The target is an HPr domain-containing protein from Eubacteriales. Its site is a largely helical patch of leucine and methionine side chains with a polar rim.

Target sequence: MPEKEAERHALSDGGFIMIEKKIKLMSSGQILSFCKACQKLESDVDVTDMSNRNYQIDGKSLLGLMSVKLGLPMRVVISGSDEELAEQYLGKYEFE

The starting design, a 92-residue minibinder: NLISETERLVRQLARLVERMQDRRLKRELRKVIAYMQMKLREARRKGARLSKGEIALLRKLRQFAIDLIPEVRKHLPEEAVEAIAAGRTPPQ

In silico complex, binder last:
């Protein structure tokens, strides 16, 4: 059944579009700019610590983002319809 | 002094944030400032009883304020910020 997880990420017709990105935020200034970038998206943006997967931060909440560990990899899940804007606005935080 | 320095930085940040034009980002920064002010009030009450974890949190808040001030300035008229924060041309 692992193939169904990959297919779910590819579904766009009648389903949610989910994009996953691996990011690092290197400073409090990047936390601020990341928060502003997330606020430009209609999609939900969920930020999790890759080493502790079950912790979710709303990427549009600056107070929530204060708990982000600078310089550590994080997973970002963007759920919605504006995936091209997500790449445009959030791609610069990718570390791979 | 960590508490006093952090209080000064948060006051400076608060003054800058109140002049921001981006209403959504301003609202988020106000929440952060309120959190910092709450933690500073708690730290003042505890004084010498602050734990190592509480001191570490205050250092993180100080650094966060230090880093945020220049980023917030990008949203403000430069002449207003410099006149207030730096005393660029004080006629004495």
């Amino acid at each position: 059944m692992p193939e169904k997880e990959a297919e779910r990420h590819a579904l766009s017709d009648g389903g949610f579009i989910m994009i996953e990105k691996k990011i690092k935020l290197m400073s409090s200034g990047q936390i601020l700019s990341f928060c502003k970038a997330c606020q430009k998206l209609e999609s939900d943006v969920d930020v999790t610590d890759m080493s502790n997967r079950n912790y979710q931060i709303d990427g549009k909440s600056l107070l929530g983002l204060m708990s982000v560990k600078l310089g550590l990899p994080m997973r970002v899940v963007i759920s919605g319809s504006d995936e091209e804007l997500a790449e445009q606005y959030l791609g610069k935080y990718e570390f791979e | 002094n960590l508490i006093s320095e952090t209080e000064r930085l948060v006051r400076q940040l608060a003054r800058l944030v109140e002049r921001m034009q981006d209403r959504r980002l301003k609202r988020e920064l106000r929440k952060v400032i309120a959190y910092m002010q709450m933690k500073l009030r708690e730290a003042r009450r505890k004084g010498a009883r602050l734990s190592k974890g509480e001191i570490a949190l205050l250092r993180k808040l100080r650094q966060f304020a230090i880093d945020l001030i220049p980023e917030v300035r990008k949203h403000l008229p430069e002449e207003a910020v410099e006149a207030i924060a730096a005393g660029r041309t004080p006629p004495q």

All structures here are computed rather than measured, as is every verdict on binding. Each variant makes swaps in the template, meaning the best binder so far.

## Glu28 to Pro, Leu29 to Met

On binder helix 2, Glu28 touches target Leu62 and hydrogen-bonds to its backbone, while Leu29 lies against target Leu32 and Leu62. Does swapping in Pro28 and Met29 sacrifice binding strength?

Yes, predicted strength falls sharply. No reliable bound structure emerges. Proline probably disrupts the helix, though the two effects cannot be separated.

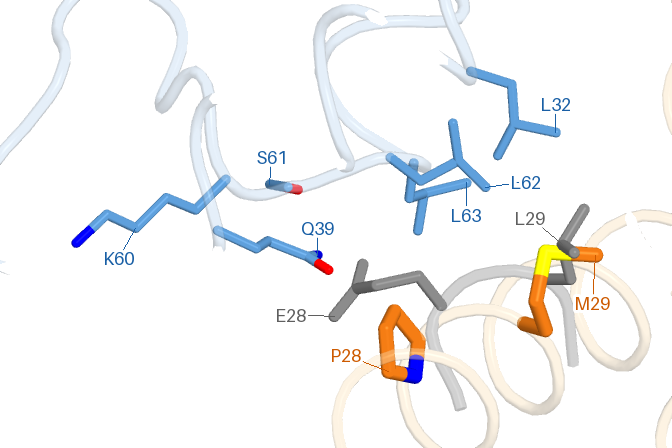
Glu28 to Pro and Leu29 to Met, with old side chains gray, new ones orange, and target residues including Leu32 and Leu62 blue. Only one of the repeated predictions is pictured each time, with dashes for its possible hydrogen bonds; the text counts only contacts that most of the models share.

## Phe64 to Thr, Glu71 to Phe

On binder helix 3, Phe64 meets target Ser28 and Met66, and Glu71 meets target Gly29. Is the pair Thr64 and Phe71 an upgrade?

No, it is a large predicted downgrade. The binder cannot be placed with confidence. A ring at 71 may crowd the target, but either swap could be responsible.

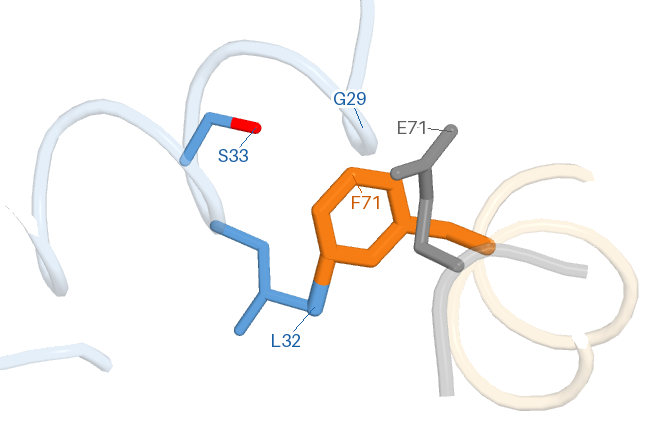
Glu71 to Phe beside target Gly29, Leu32 and Ser33.

## Leu29 to Tyr

Binder Leu29 touches target Leu32 and Leu62. Does tyrosine give better affinity than the template has?

No, predicted affinity is poorer. Tyr29 keeps only target Leu62, and polar links elsewhere are both lost and gained. The ring seems to fit poorly enough to shift the interface.

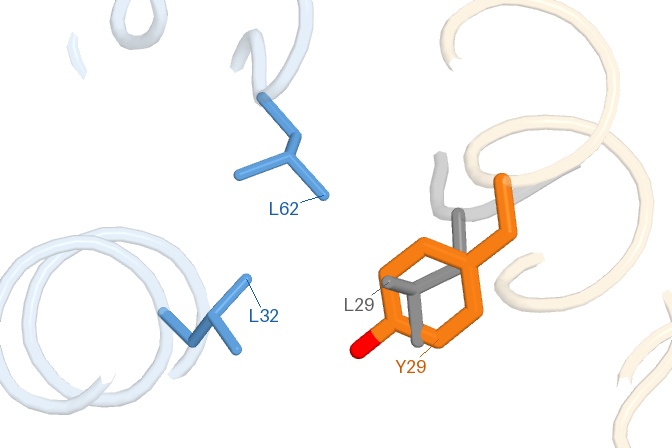
Leu29 to Tyr with target Leu32 and Leu62.

## Leu25 to Tyr, Glu28 to Leu

Binder Leu25, on helix 2, rests on target Leu32 and Lys36, and Glu28 bonds to target Leu62. Where does a variant with Tyr25 and Leu28 belong: stronger, weaker or unchanged?

It is predicted to be much weaker. With no dependable complex to inspect, crowding at 25 and loss of the hydrogen-bonding group at 28 both remain plausible.

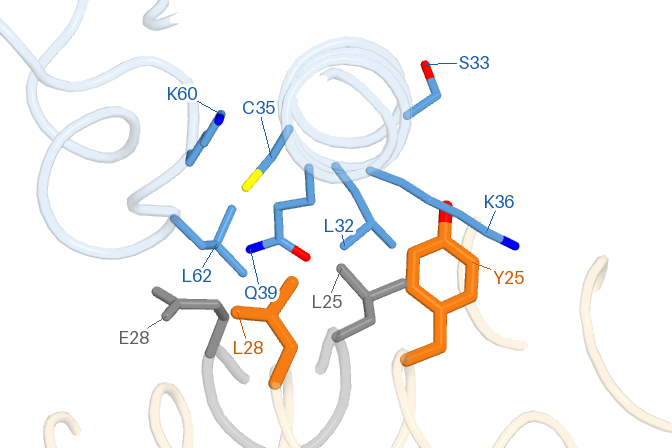
Leu25 to Tyr and Glu28 to Leu near target Leu32, Lys36 and Leu62.

## Val32 to Tyr

Binder Val32, on helix 2, nestles among target Leu62, Leu63 and Met66. Is the tyrosine variant a stronger binder than the template?

No, it is modelled as far weaker. Its placement is uncertain, but a long ring with a polar tip probably overfills this hydrophobic spot.

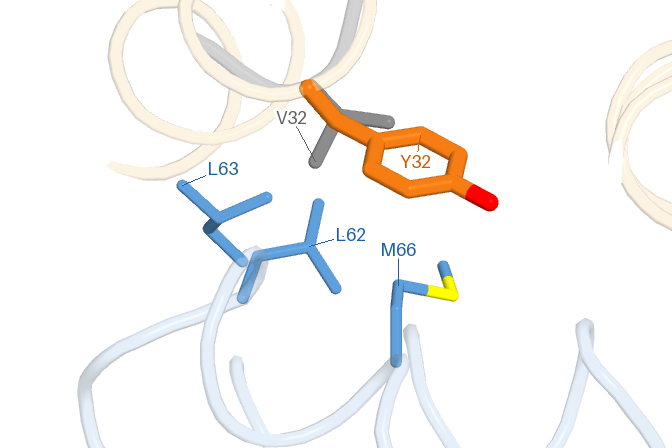
Val32 to Tyr among target Leu62, Leu63 and Met66.

## Leu25 to Glu

Does swapping binder Leu25, which contacts target Leu32 and Lys36, for glutamate sacrifice strength?

Yes, much of the predicted strength goes. Glu25 forms a salt bridge with target Lys36, but binder Asp22 loses its own. Binder positions 25 and 29 both leave target Leu32, and binder Glu28 loses its hydrogen bond. A charge pair apparently cannot replace hydrophobic packing here.

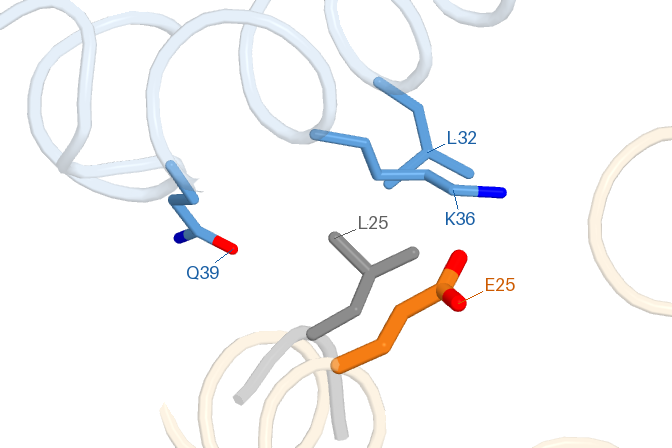
Leu25 to Glu with target Leu32, Lys36 and Gln39.

## Met36 to Asn, Leu61 to Arg

Binder Met36 (helix 2) and Leu61 (helix 3) only graze target Met66. Are Asn36 and Arg61 an upgrade?

No, the computed downgrade is large. Asn36 still grazes that methionine, and Arg61 has no lasting target contact. These small differences do not explain the drop, though polar residues might disturb packing between the binder's helices.

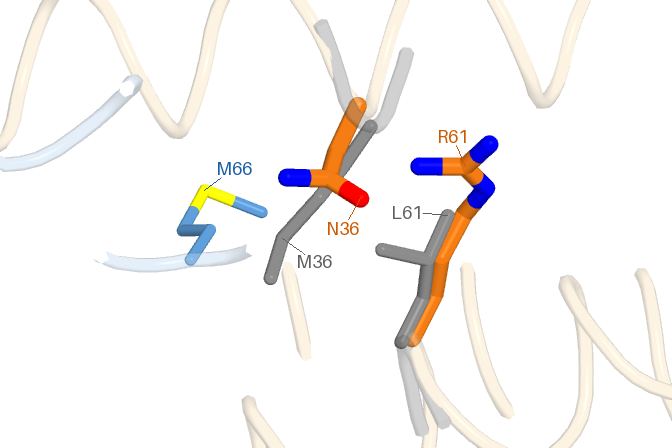
Met36 to Asn and Leu61 to Arg near target Met66.

## Leu29 to Phe

Does phenylalanine in place of binder Leu29, against target Leu32 and Leu62, give better affinity?

No, expected affinity is poorer. Phe29 keeps both leucines and binder Glu71 reaches target Leu32, but binder Asp22 loses its salt bridge to target Lys36. Since tyrosine also hurts, ring bulk is the likely problem.

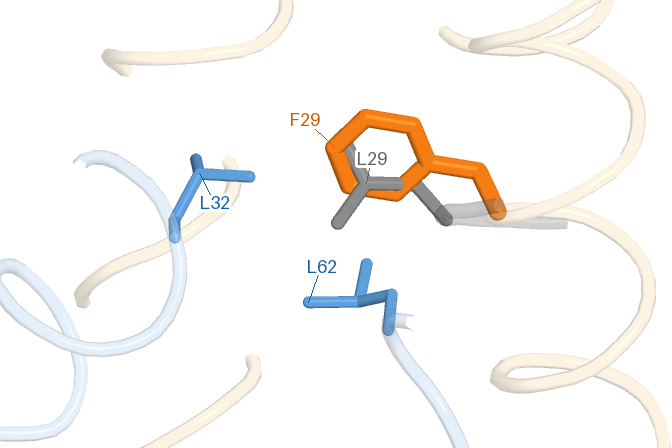
Leu29 to Phe with target Leu32 and Leu62.

## Leu68 to Trp

Binder Leu68, on helix 3, touches only target Leu32. Does tryptophan make the binder stronger, weaker or no different?

Stronger, by prediction, and this variant becomes the template. Trp68 spreads across target Ser28, Leu32, Leu62 and Met66 and hydrogen-bonds to that serine's backbone. Binder Lys60 also gains a bond to the backbone of target Met66. The indole appears to fill room that leucine leaves empty, with its NH adding a polar anchor.

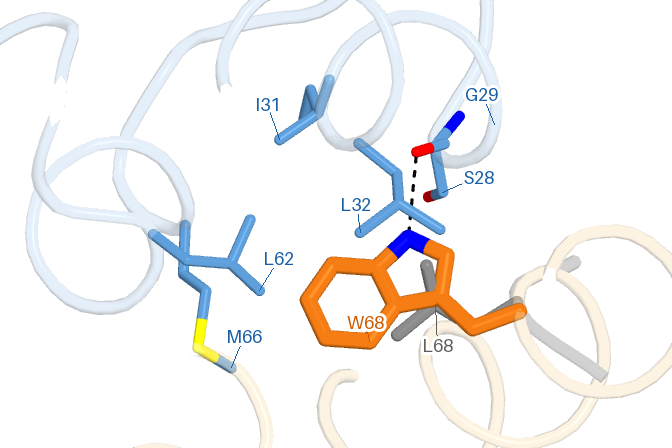
Leu68 to Trp among target Ser28, Leu32, Leu62 and Met66.

## Asp67 to Glu

Binder Asp67, on helix 3, touches and hydrogen-bonds to target Ser28. Is the glutamate variant a stronger binder?

No, it is predicted to be about equivalent, so the template stands. Glu67 bonds to the backbones of target Ser28 and Gly29, a gain perhaps offset by its greater flexibility.

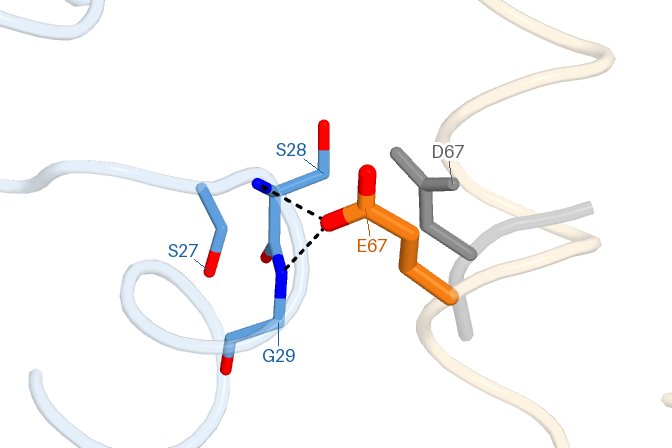
Asp67 to Glu beside target Ser27, Ser28 and Gly29.

## Met36 to Trp, Glu71 to Ser

Binder Met36 brushes target Met66, and Glu71 now rests on target Leu32. Do Trp36 and Ser71 sacrifice strength?

Yes, computed strength drops steeply. Trp36 settles against the methionine, Ser71 nearly loses the leucine, and binder Arg24 comes close to the likewise positive target Lys60. Lost packing and repulsion may both contribute, and neither swap is tested alone.

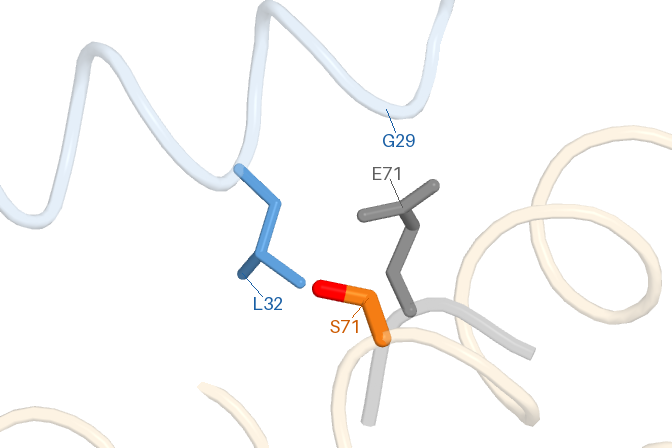
Glu71 to Ser near target Gly29 and Leu32.

## Arg24 to Tyr, Leu29 to Phe

Binder Arg24, on helix 2, touches target Gln39 and bonds to its backbone, while Leu29 meets target Leu32 and Leu62. Are Tyr24 and Phe29 an upgrade?

No, they are a large modelled downgrade. Tyr24 hardly reaches the glutamine. Phe29 keeps both leucines, but binder Leu25 and Phe64 lose contacts. Phe29 hurts alone on the earlier template, so it probably shares the blame.

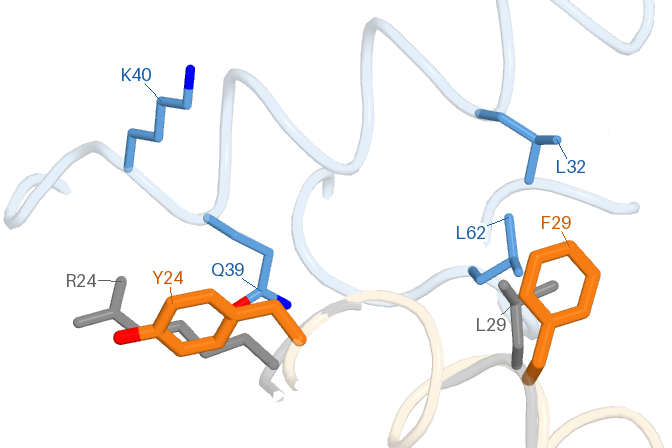
Arg24 to Tyr and Leu29 to Phe with target Leu32, Gln39 and Leu62.

## Phe64 to Ser, Asp67 to Glu

Binder Phe64 now covers target Ser28, Ile31 and Met66, and Asp67 bonds to that serine. Do Ser64 and Glu67 give better affinity?

Yes, predicted affinity is better, and both join the template. Ser64 hydrogen-bonds to target Ser28, and Glu67 to the backbones of target Ser28 and Gly29. Target Lys36 trades its salt bridge with binder Asp22 for a bond to binder His75, and binder Glu28 loses some packing. Since Glu67 alone changes little, the gain likely comes from Ser64 or the pairing, perhaps by making room for binder Trp68.

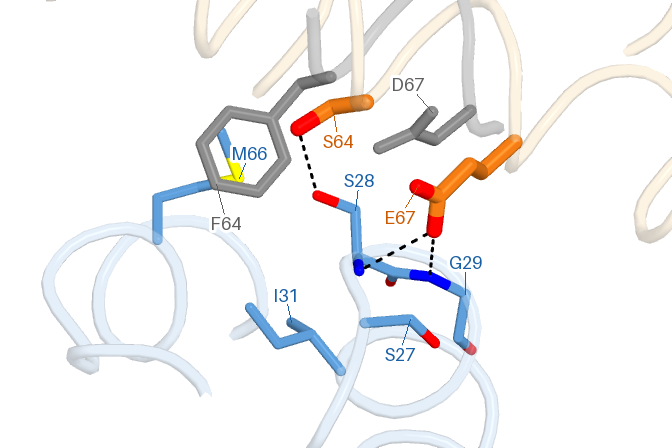
Phe64 to Ser and Asp67 to Glu near target Ser28, Gly29, Ile31 and Met66.

## Arg24 to Ser

Binder Arg24 bonds to the backbone of target Gln39 but lies near target Lys60. Does serine count as stronger, weaker or unchanged?

Predicted binding is essentially unchanged, and the template keeps arginine. Ser24 also hydrogen-bonds to the glutamine, and relief from repulsion may balance the lost packing.

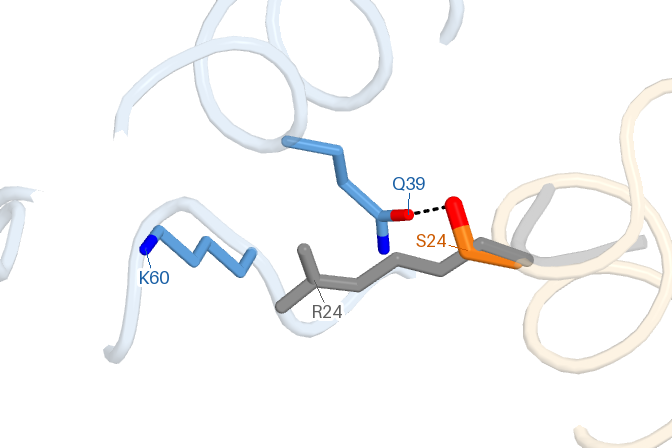
Arg24 to Ser with target Gln39 and Lys60.

## Leu61 to Lys

Binder Leu61 only skims target Met66. Is the lysine variant a stronger binder?

No, it is predicted to be weaker. Lys61 makes no consistent target contact, which explains little. As with arginine here, a charge may unsettle the binder's own core.

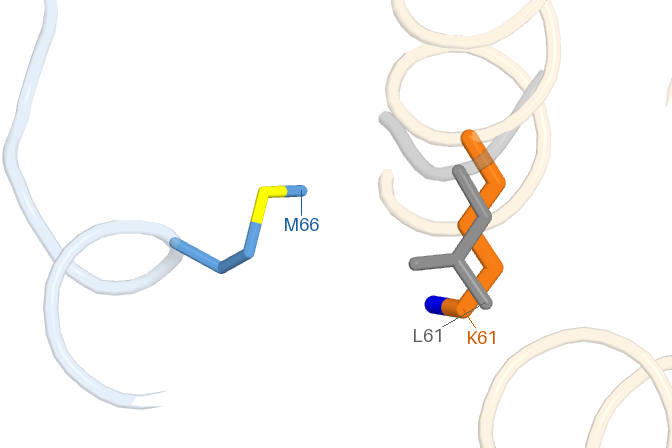
Leu61 to Lys near target Met66.

## Leu25 to His

Does replacing binder Leu25, against target Leu32 and Lys36, with histidine sacrifice strength?

Yes, the expected loss is large. No trustworthy binding arrangement results. Like tyrosine and glutamate, histidine probably lacks the nonpolar, branched shape that suits this spot.

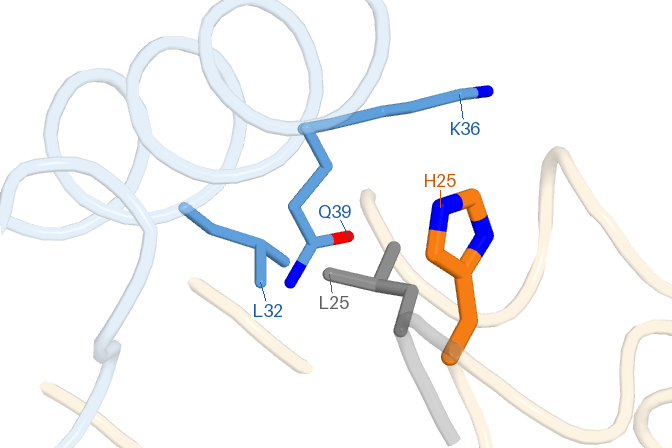
Leu25 to His, laid onto the earlier design's pose, with target Leu32, Lys36 and Gln39.

## Val32 to Phe

Binder Val32 contacts target Leu62, Leu63 and Met66. Does phenylalanine give better affinity?

No, computed affinity is far poorer. The complex is too uncertain to read, but this ring fails without tyrosine's hydroxyl, which points to size.

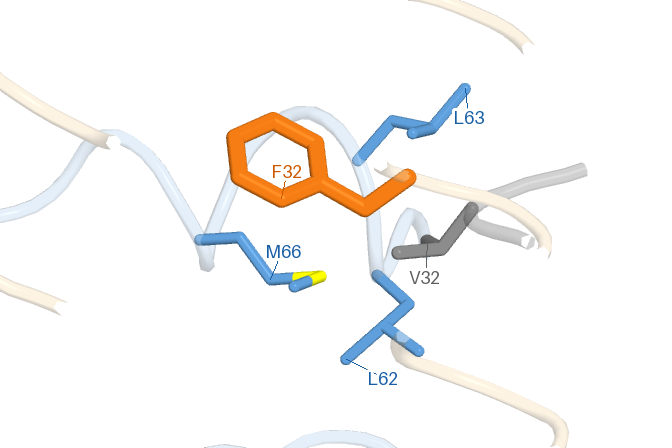
Val32 to Phe among target Leu62, Leu63 and Met66.

## What the target wants

The best design carries Leu68 to Trp, Phe64 to Ser and Asp67 to Glu. Its interface is confidently modelled, and it is predicted to bind far better than the start.

Final sequence: NLISETERLVRQLARLVERMQDRRLKRELRKVIAYMQMKLREARRKGARLSKGEIALLRKLRQSAIEWIPEVRKHLPEEAVEAIAAGRTPPQ

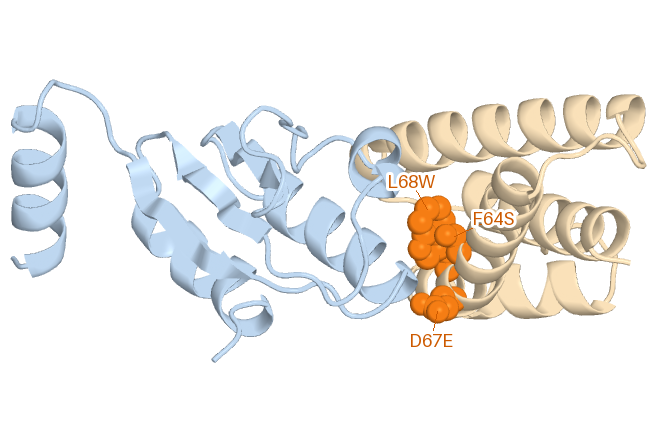
The final complex, with the target pale blue, the binder pale orange and the changed side chains as orange spheres.

On binder helix 2, the predictions favor aliphatic Leu25, Leu29 and Val32 against the patch formed by target Leu32, Leu62, Leu63 and Met66. On helix 3, they favor a large tryptophan at 68, with the polar pair Ser64 and Glu67 bonding around target Ser28 and Gly29. Binder Glu28, Lys60 and His75 add further hydrogen bonds, and position 24 accepts either arginine or serine.

The predictions disfavor rings at binder positions 25, 29 and 32, a negative charge at 25, and a positive charge at 61, where leucine matters despite scarcely meeting the target. Proline in helix 2 and swaps at 36 and 71 also look risky, though they appear only in combinations.